# Fitting a helical minibinder to the endopeptidase HyCI

A hydrophobic patch ringed by charged residues sets a binder two tasks at once. It must cover the nonpolar side chains, and it must accommodate the neighboring charges, which are costly to remove from water without a partner. The largely helical site considered here, on hydrogenase 3 maturation endopeptidase HyCI from the Terrabacteria group, poses this problem: methionine, phenylalanine, valine and leucine lie among acidic and basic residues.

Target sequence: MSPSDANLKDIRARLGELVTGRKIVLMGVGNELRGDDAFGVWLGERIEHRIPQRVFVTHDLPEDYAVKAADLRPDIVIVLDATNFGGEPGEKHLVAARDVPPTPGVTHRPSLEMMARFIELDAGAETWVLGVQPQMDSVGVGSEMSAPVAAALDALEAMLLEMLLAAEA

Starting minibinder, 82 residues: VKLSNAAKGLIKKMRDDVEAILADEGATKQEMHMLFVNHLRDLKKLLDGGEVNKAEMEVILKERVALRARVKAEQRAREARQ

Folding the sequences together gives this model.
């Protein structure tokens, strides 16, 4: 089994455990003009009308959707985002929003931390990041998405559709 | 928690905005919603600028929960009167 296949299998198992029997909302966060930082927006767009769960495609303004998300009274908010974990490009991570590293990068911003805390206080919901490690030289304005992140995007799209379309809850 | 002038200013603005919208009989559901979106936008700017820290963010968000509860209660009361 390749490292990428083992990584996806781990994420599938952990996300499946996390969402079982719970009401979830998803947020696609990112910037389409910045290569790998388009990941969360494009993943959100690809799944939004193909699963029963509510998906917010927030772009770079997740705070504009936080109030609507909280009003849905979810148990969990899943943020789809390119997140710098210091790993290999295309590596997938599932971490609670409070555990996202403070490392400067594409997607770690005070707005994610603020939004997660607001949603917890207002709705009692957990916020988790389903993240992909970007190729750090592929996040500039005008960059194209890197091959490893594009492959992760395709794999996670297929995983989410399989997992969430079939869910009763 | 020791509050900076920026944090105190935002709290005052949030309270004043809520008092104004509660007094405005013509305020729409969308206007009430956007009030709280704008408060989050304001907080984001202060956090990004380093003018407010995590402890201050916590105080502001807790105040906001109380203010939102008041506005939502008034919204429901207005809908019942229609």
């Amino acid at each position: 089994m390749s490292p990428s296949d083992a990584n996806l299998k781990d994420i599938r198992a952990r996300l499946g455990e996390l969402v079982t029997g719970r009401k979830i909302v998803l947020m696609g966060v990112g910037n389409e003009l910045r290569g790998d930082d388009a990941f969360g927006v494009w993943l959100g767009e690809r799944i939004e009308h193909r699963i029963p769960q509510r998906v917010f495609v927030t772009h770079d303004l997740p705070e504009d959707y936080a109030v609507k998300a909280a009003d849905l009274r979810p148990d969990i908010v899943i943020v789809l985002d390119a997140t710098n974990f210091g790993g290999e490009p295309g590596e997938k991570h599932l971490v609670a929003a409070r555990d996202v590293p403070p490392t400067p990068g594409v997607t770690h911003r005070p707005s994610l931390e603020m939004m997660a805390r607001f949603i917890e206080l207002d709705a009692g919901a957990e916020t988790w990041v389903l993240g992909v490690q970007p190729q750090m030289d592929s996040v500039g304005v005008g960059s194209e998405m890197s091959a490893p992140v594009a492959a992760a995007l395709d794999a996670l799209e297929a995983m989410l559709l399989e997992m969430l379309l079939a869910a009763e809850a | 928690v020791k509050l900076s002038n920026a944090a105190k200013g935002l709290i005052k603005k949030m309270r004043d905005d809520v008092e104004a919208i509660l007094a405005d009989e013509g305020a729409t559901k969308q206007e009430m919603h956007m009030l709280f979106v704008n408060h989050l936008r304001d907080l984001k700017k202060l956090l990004d600028g380093g003018e407010v820290n995590k402890a201050e963010m916590e105080v502001i968000l807790k105040e906001r929960v109380a203010l939102r509860a008041r506005v939502k209660a008034e919204q429901r009361a207005r809908e019942a009167r229609q």

All structures and binding outcomes described here are predicted by computation rather than measured in the laboratory.

The binder meets the site with its second and third helices. Each design carries one mutation relative to the best design so far, called the reference, and replaces it only by ranking better.

## Design 1: His33→Leu

His33, on binder helix 2, rests against the target's Val67 and Lys68. With leucine in its place, the design ranks far worse than the starting sequence, which remains the reference. The variant cannot be placed on the target with confidence, so there are no reliable contacts to explain the loss.

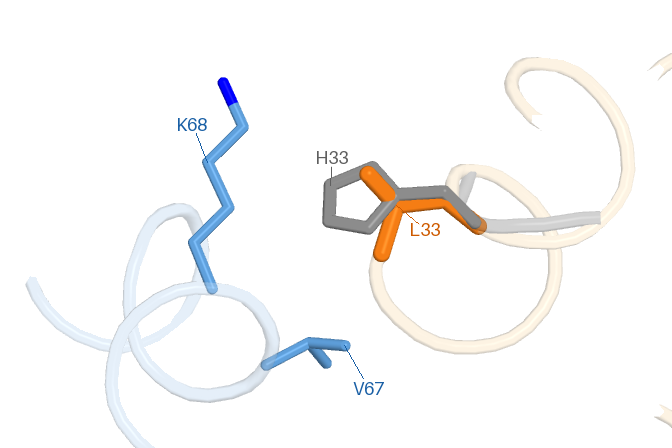
His33→Leu laid onto the earlier design's pose, with the old side chain in gray, the new one in orange and target Val67 and Lys68 in blue. In every panel, a dashed line is a polar contact in that particular model; the description keeps to bonds found in a majority of the models.

## Design 2: Asp48→Glu

Asp48 on helix 2 only grazes target Pro110, and glutamate extends its side chain by one methylene group. The design ranks better and becomes the reference. Glu48 still makes only slight contact with Pro110, but binder Lys44, a helical turn away, gains a salt bridge to target Glu63. The benefit may therefore be indirect, arising from how the lysine is positioned.

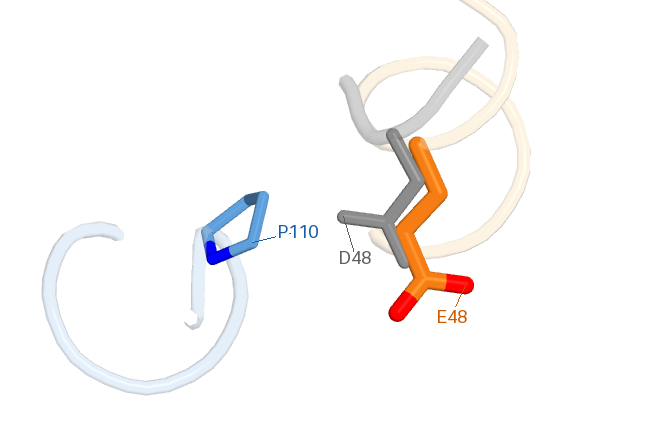
Asp48→Glu beside target Pro110.

## Design 3: His33→Leu with Glu48 present

Leucine again replaces the histidine that lies against target Val67 and Lys68, now in the Glu48 background. The result ranks far worse, and His33 stays. The binder adopts a different pose, in which Leu33 has no consistent partner on the target. This suggests that the original arrangement is easily disturbed, although the contacts do not show why leucine disturbs it.

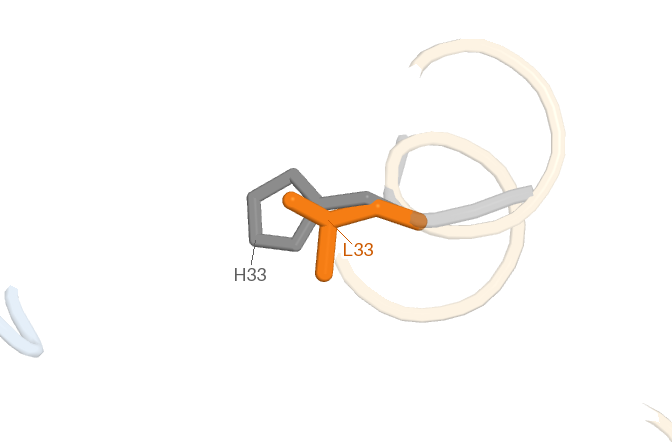
His33→Leu with the old binder laid onto the new pose, where no target residue is near enough to be drawn.

## Design 4: Arg64→Met

Binder Arg64, on helix 3, lies against the aromatic ring of target Phe118. Substituting methionine gives a design that ranks far better, and the reference now carries both Glu48 and Met64.

Met64 keeps the contact with Phe118, and binder Val65 now reaches that ring too. A plausible explanation is relief from an unfavorable residue: arginine's charged group prefers water, and removing it may let the helix settle against the hydrophobic patch.

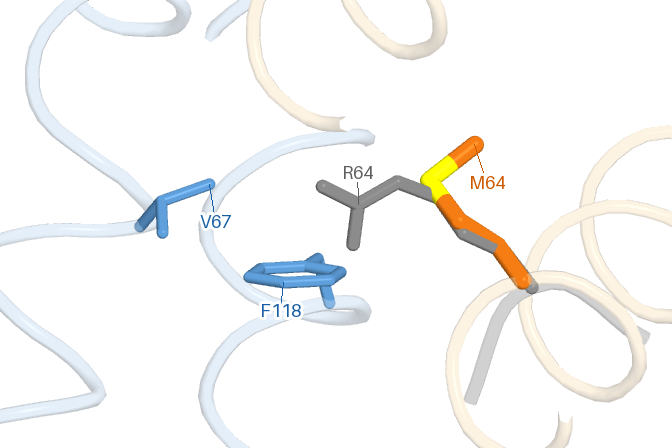
Arg64→Met with target Val67 and Phe118.

## Design 5: Lys54→Gln

Lys54 on helix 3 lies alongside target Glu113 and forms a salt bridge with it. Neutral glutamine leaves the ranking about the same, so the lysine is retained. Gln54 loses the bridge and scarcely reaches Glu113. The ion pair probably contributes little net stability, as is common where water competes for both charges.

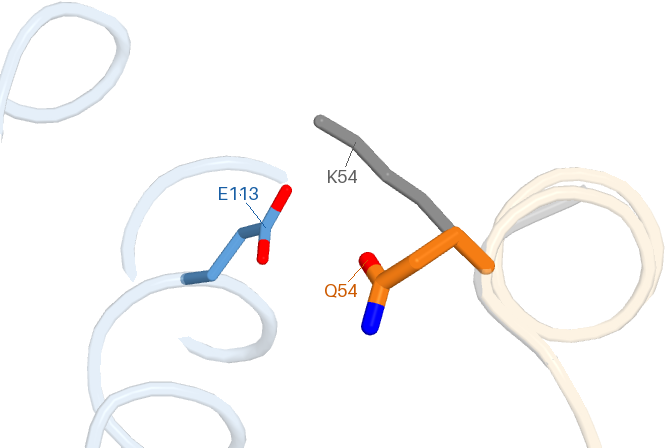
Lys54→Gln near target Glu113.

## Design 6: Leu43→Trp

Leu43 on helix 2 is one of several binder residues surrounding target Met114. When it becomes tryptophan, the design ranks worse and is set aside. Trp43 still touches Met114, but binder Lys44 and Leu47 no longer do. The large, rigid indole probably crowds this cluster, keeping its own contact at the expense of its neighbors.

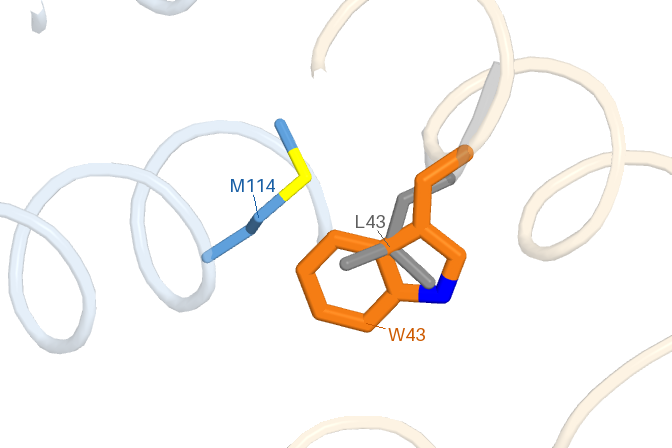
Leu43→Trp against target Met114.

## Design 7: His33→Pro

Proline replaces His33, the helix 2 neighbor of target Val67 and Lys68. This design ranks about level with the reference, which is unchanged. Pro33 merely brushes Val67, so the histidine's contacts appear dispensable in this background. Proline often disrupts helices, and the contacts do not explain why it is tolerated here.

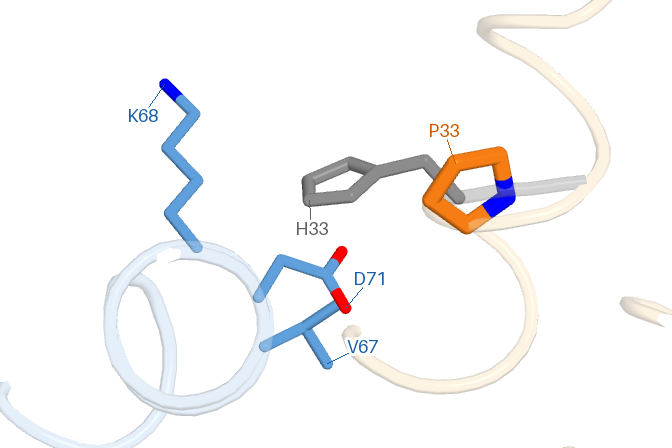
His33→Pro with target Val67, Lys68 and Asp71.

## Design 8: His33→Met

Here flexible, nonpolar methionine takes the histidine's place beside target Val67 and Lys68. The ranking hardly moves, and the mutation is not kept. Met33 touches both target residues yet fares much as proline does, which suggests that packing here adds little.

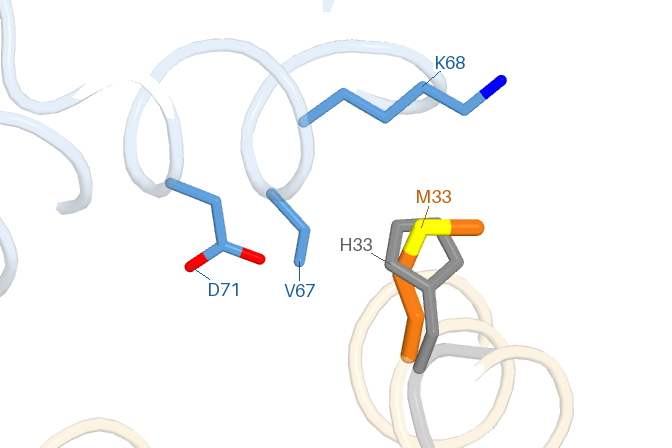
His33→Met beside target Val67, Lys68 and Asp71.

## Design 9: Lys62→Ile

Lys62 on helix 3 touches target Leu121 while holding its positive charge near that of target Arg117. An isoleucine at this position ranks about the same, leaving the reference in place. Ile62 preserves the Leu121 contact and removes the like-charge pairing. Any repulsion is probably weak, or its removal is offset by isoleucine's lower preference for helices.

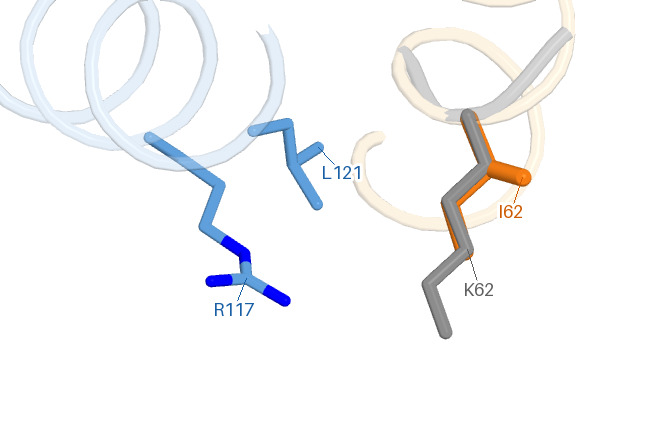
Lys62→Ile with target Arg117 and Leu121.

## Design 10: Met64→Pro

Binder Met64, which contacts target Phe118 from helix 3, is changed to proline. The design ranks neither clearly better nor worse, so methionine stays.

Pro64 still meets Phe118, while other contacts shift. Binder Glu58 gains packing against target Arg117, binder Leu40 loses target Met114, and binder Lys62 is no longer close to target Arg117 or Leu121. These changes may offset one another, and methionine itself does not seem to be required.

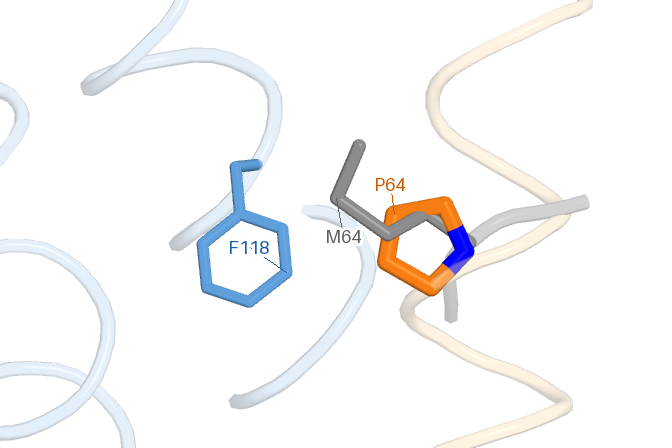
Met64→Pro against target Phe118.

## Design 11: Leu40→Ile

Leu40 on helix 2 spans target Met114 and Phe118. Its isomer isoleucine produces no appreciable change in rank and is not adopted. Ile40 keeps both contacts and also reaches target Glu63. Either branching pattern apparently covers the hydrophobic pair adequately.

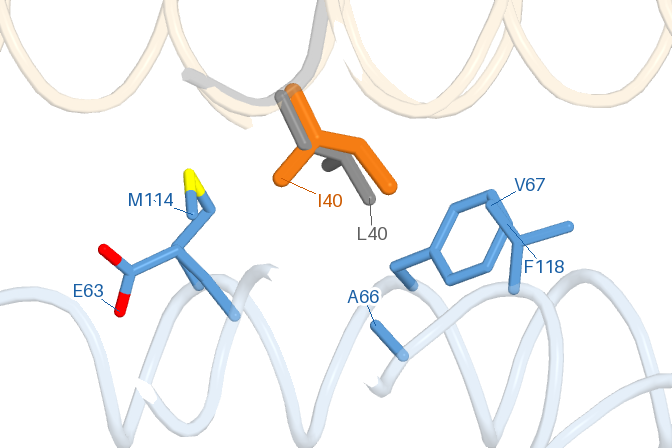
Leu40→Ile among target Glu63, Ala66, Val67, Met114 and Phe118.

## Design 12: Leu43→Met

Binder Leu43, in contact with target Met114, becomes methionine. The two designs rank about equally, and leucine is kept. Met43 maintains the contact. Binder Lys44 loses its hold on Met114, as it does with tryptophan, but binder Leu47 does not. A slender, flexible chain seems easier for this cluster to accommodate than an indole.

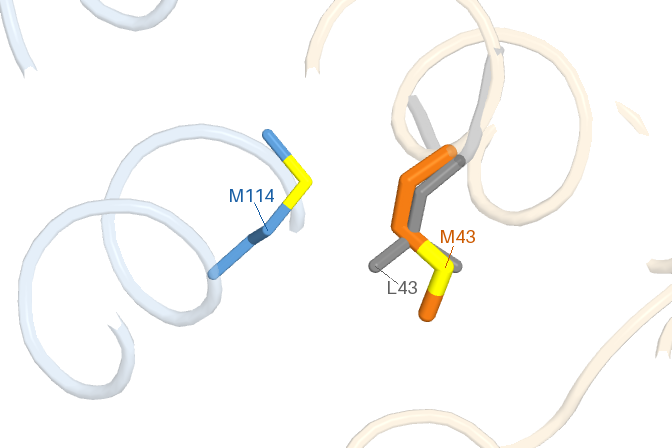
Leu43→Met beside target Met114.

## Design 13: Val37→Ile

In the reference, Val37 on helix 2 touches target Val67. Enlarging it to isoleucine leaves the rank essentially unchanged, and valine remains. Ile37 contacts target Asp64 as well as Val67, but an extra carbon beside an acidic residue probably buries little useful hydrophobic surface.

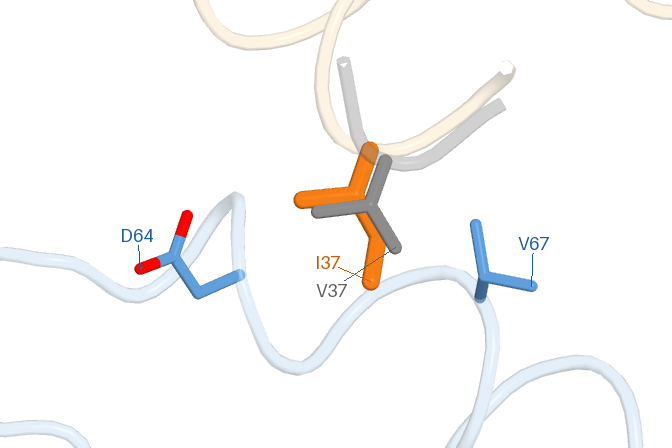
Val37→Ile with target Asp64 and Val67.

## Design 14: Glu58→Asp

Glu58 on helix 3 forms a salt bridge with target Arg117. The design with the shorter aspartate ranks on a par with the reference and does not replace it. Asp58 still makes the bridge, although binder Lys54 loses its packing against target Glu113. Either acid appears long enough to pair with the flexible arginine.

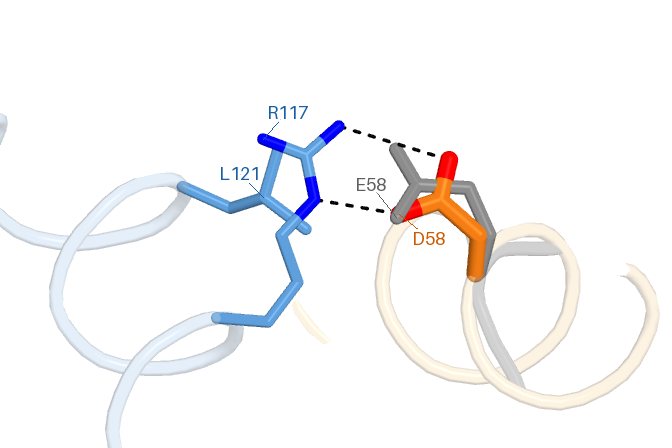
Glu58→Asp near target Arg117 and Leu121.

## Design 15: His33→Phe

Phenylalanine exchanges the polar ring of binder His33, next to target Val67 and Lys68, for a larger nonpolar one. The ranking is about the same, and histidine is retained. Phe33 keeps both contacts.

The tolerance of proline, methionine and phenylalanine means that hydrophobicity alone cannot account for the leucine results. Both leucine designs also contain binder Arg64, so the difference could lie in the background as well as in the side chain.

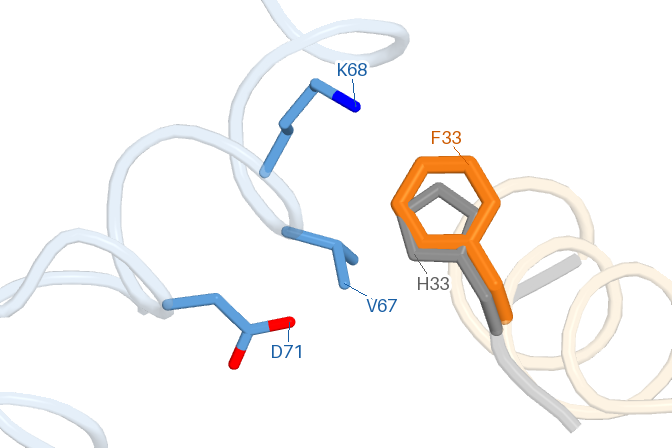
His33→Phe with target Val67, Lys68 and Asp71.

## Design 16: Arg68→Met

Binder Arg68, on helix 3, forms salt bridges with target Asp71 and Asp122 and also leans on target Phe118. With methionine here, the design ranks much like the reference, which stands. Met68 retains only the Phe118 contact. The attraction of the bridges may be roughly balanced by the cost of taking their charges out of water.

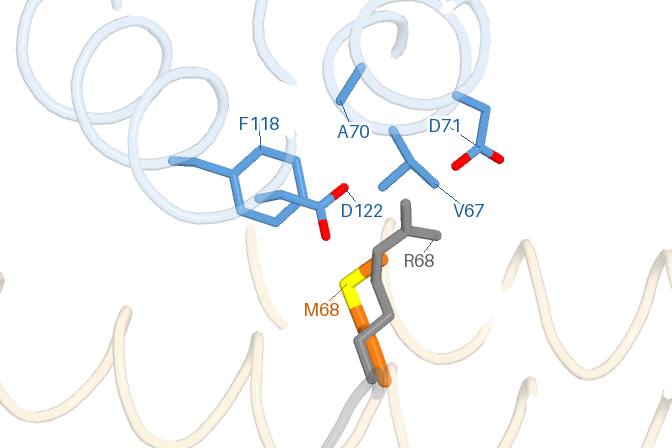
Arg68→Met among target Val67, Ala70, Asp71, Phe118 and Asp122.

## Design 17: Met64→Ala

Alanine trims binder Met64, a partner of target Phe118, to a methyl group. No real change in rank follows, and Met64 is carried forward. Ala64 has no persistent contact with the target. Since alanine, proline and methionine rank alike, the large gain in design 4 probably owes more to losing arginine than to any packing by methionine.

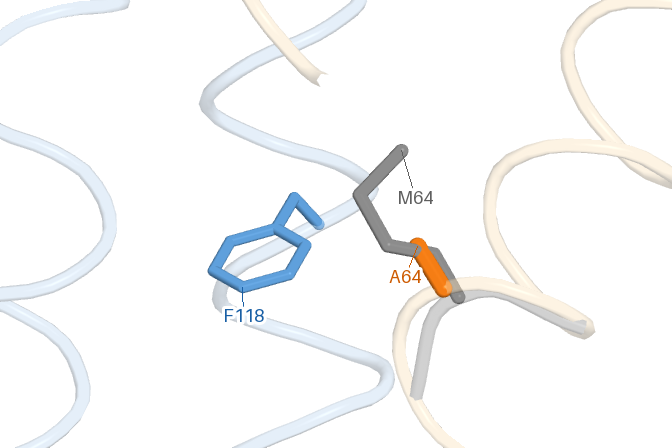
Met64→Ala near target Phe118.

## Design 18: Arg68→Glu

Glutamate reverses the charge of binder Arg68, which pairs with target Asp71 and Asp122 and touches target Phe118. The design ranks far worse and is discarded. No dependable bound arrangement emerges, so the cause must be inferred from the reference, where a carboxylate at this position would face both aspartates. Because neutral methionine is tolerated, repulsion is a likelier cause than the missing salt bridges.

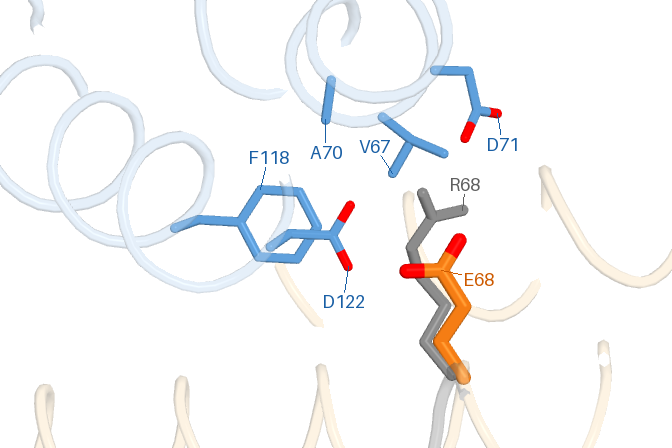
Arg68→Glu laid onto the earlier design's pose, with target Val67, Ala70, Asp71, Phe118 and Asp122.

## The design carrying Asp48→Glu and Arg64→Met

The best design overall is design 4. It ranks far better than the starting minibinder, and its interface is predicted with confidence.

Final sequence: VKLSNAAKGLIKKMRDDVEAILADEGATKQEMHMLFVNHLRDLKKLLEGGEVNKAEMEVILKEMVALRARVKAEQRAREARQ

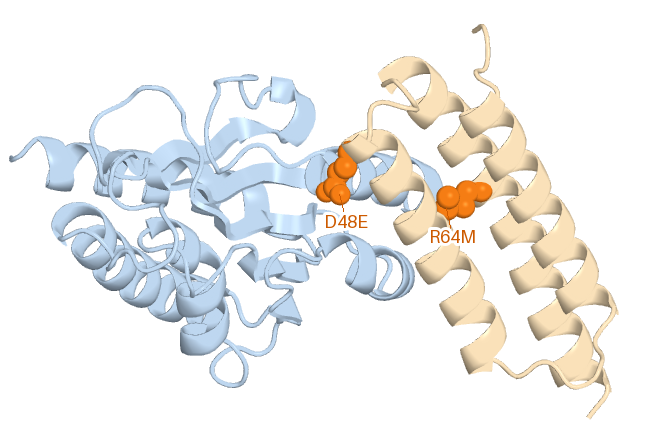
The whole final complex, with the target in pale blue, the binder in pale orange and the side chains that differ from the start as orange spheres.

## What this target asks of a binder

The predictions favor a nonpolar face over target Met114, Phe118 and Leu121. Binder Leu40, Leu43, Leu47, Met57 and Leu61 surround the methionine, while Leu40, Leu61, Met64 and Val65 cover the phenylalanine, with Val65 also reaching Leu121. Medium-sized hydrophobic side chains suit binder positions 40 and 43. At position 64, methionine, proline and alanine all serve, suggesting that a nonpolar character matters more than size.

Around this core, the modelled salt bridges join binder Arg41, Lys44, Lys54 and Glu58 to target Asp64, Glu63, Glu113 and Arg117, respectively. Glutamate is favored over aspartate at binder position 48, possibly through its effect on Lys44. Position 54 can do without its charge, position 58 accepts either acid, and position 68 accepts arginine or neutral methionine.

The predictions argue against arginine at binder position 64, the bulk of tryptophan at 43, and leucine at 33, at least while Arg64 is present. They also disfavor a negative charge at binder position 68, opposite target Asp71 and Asp122.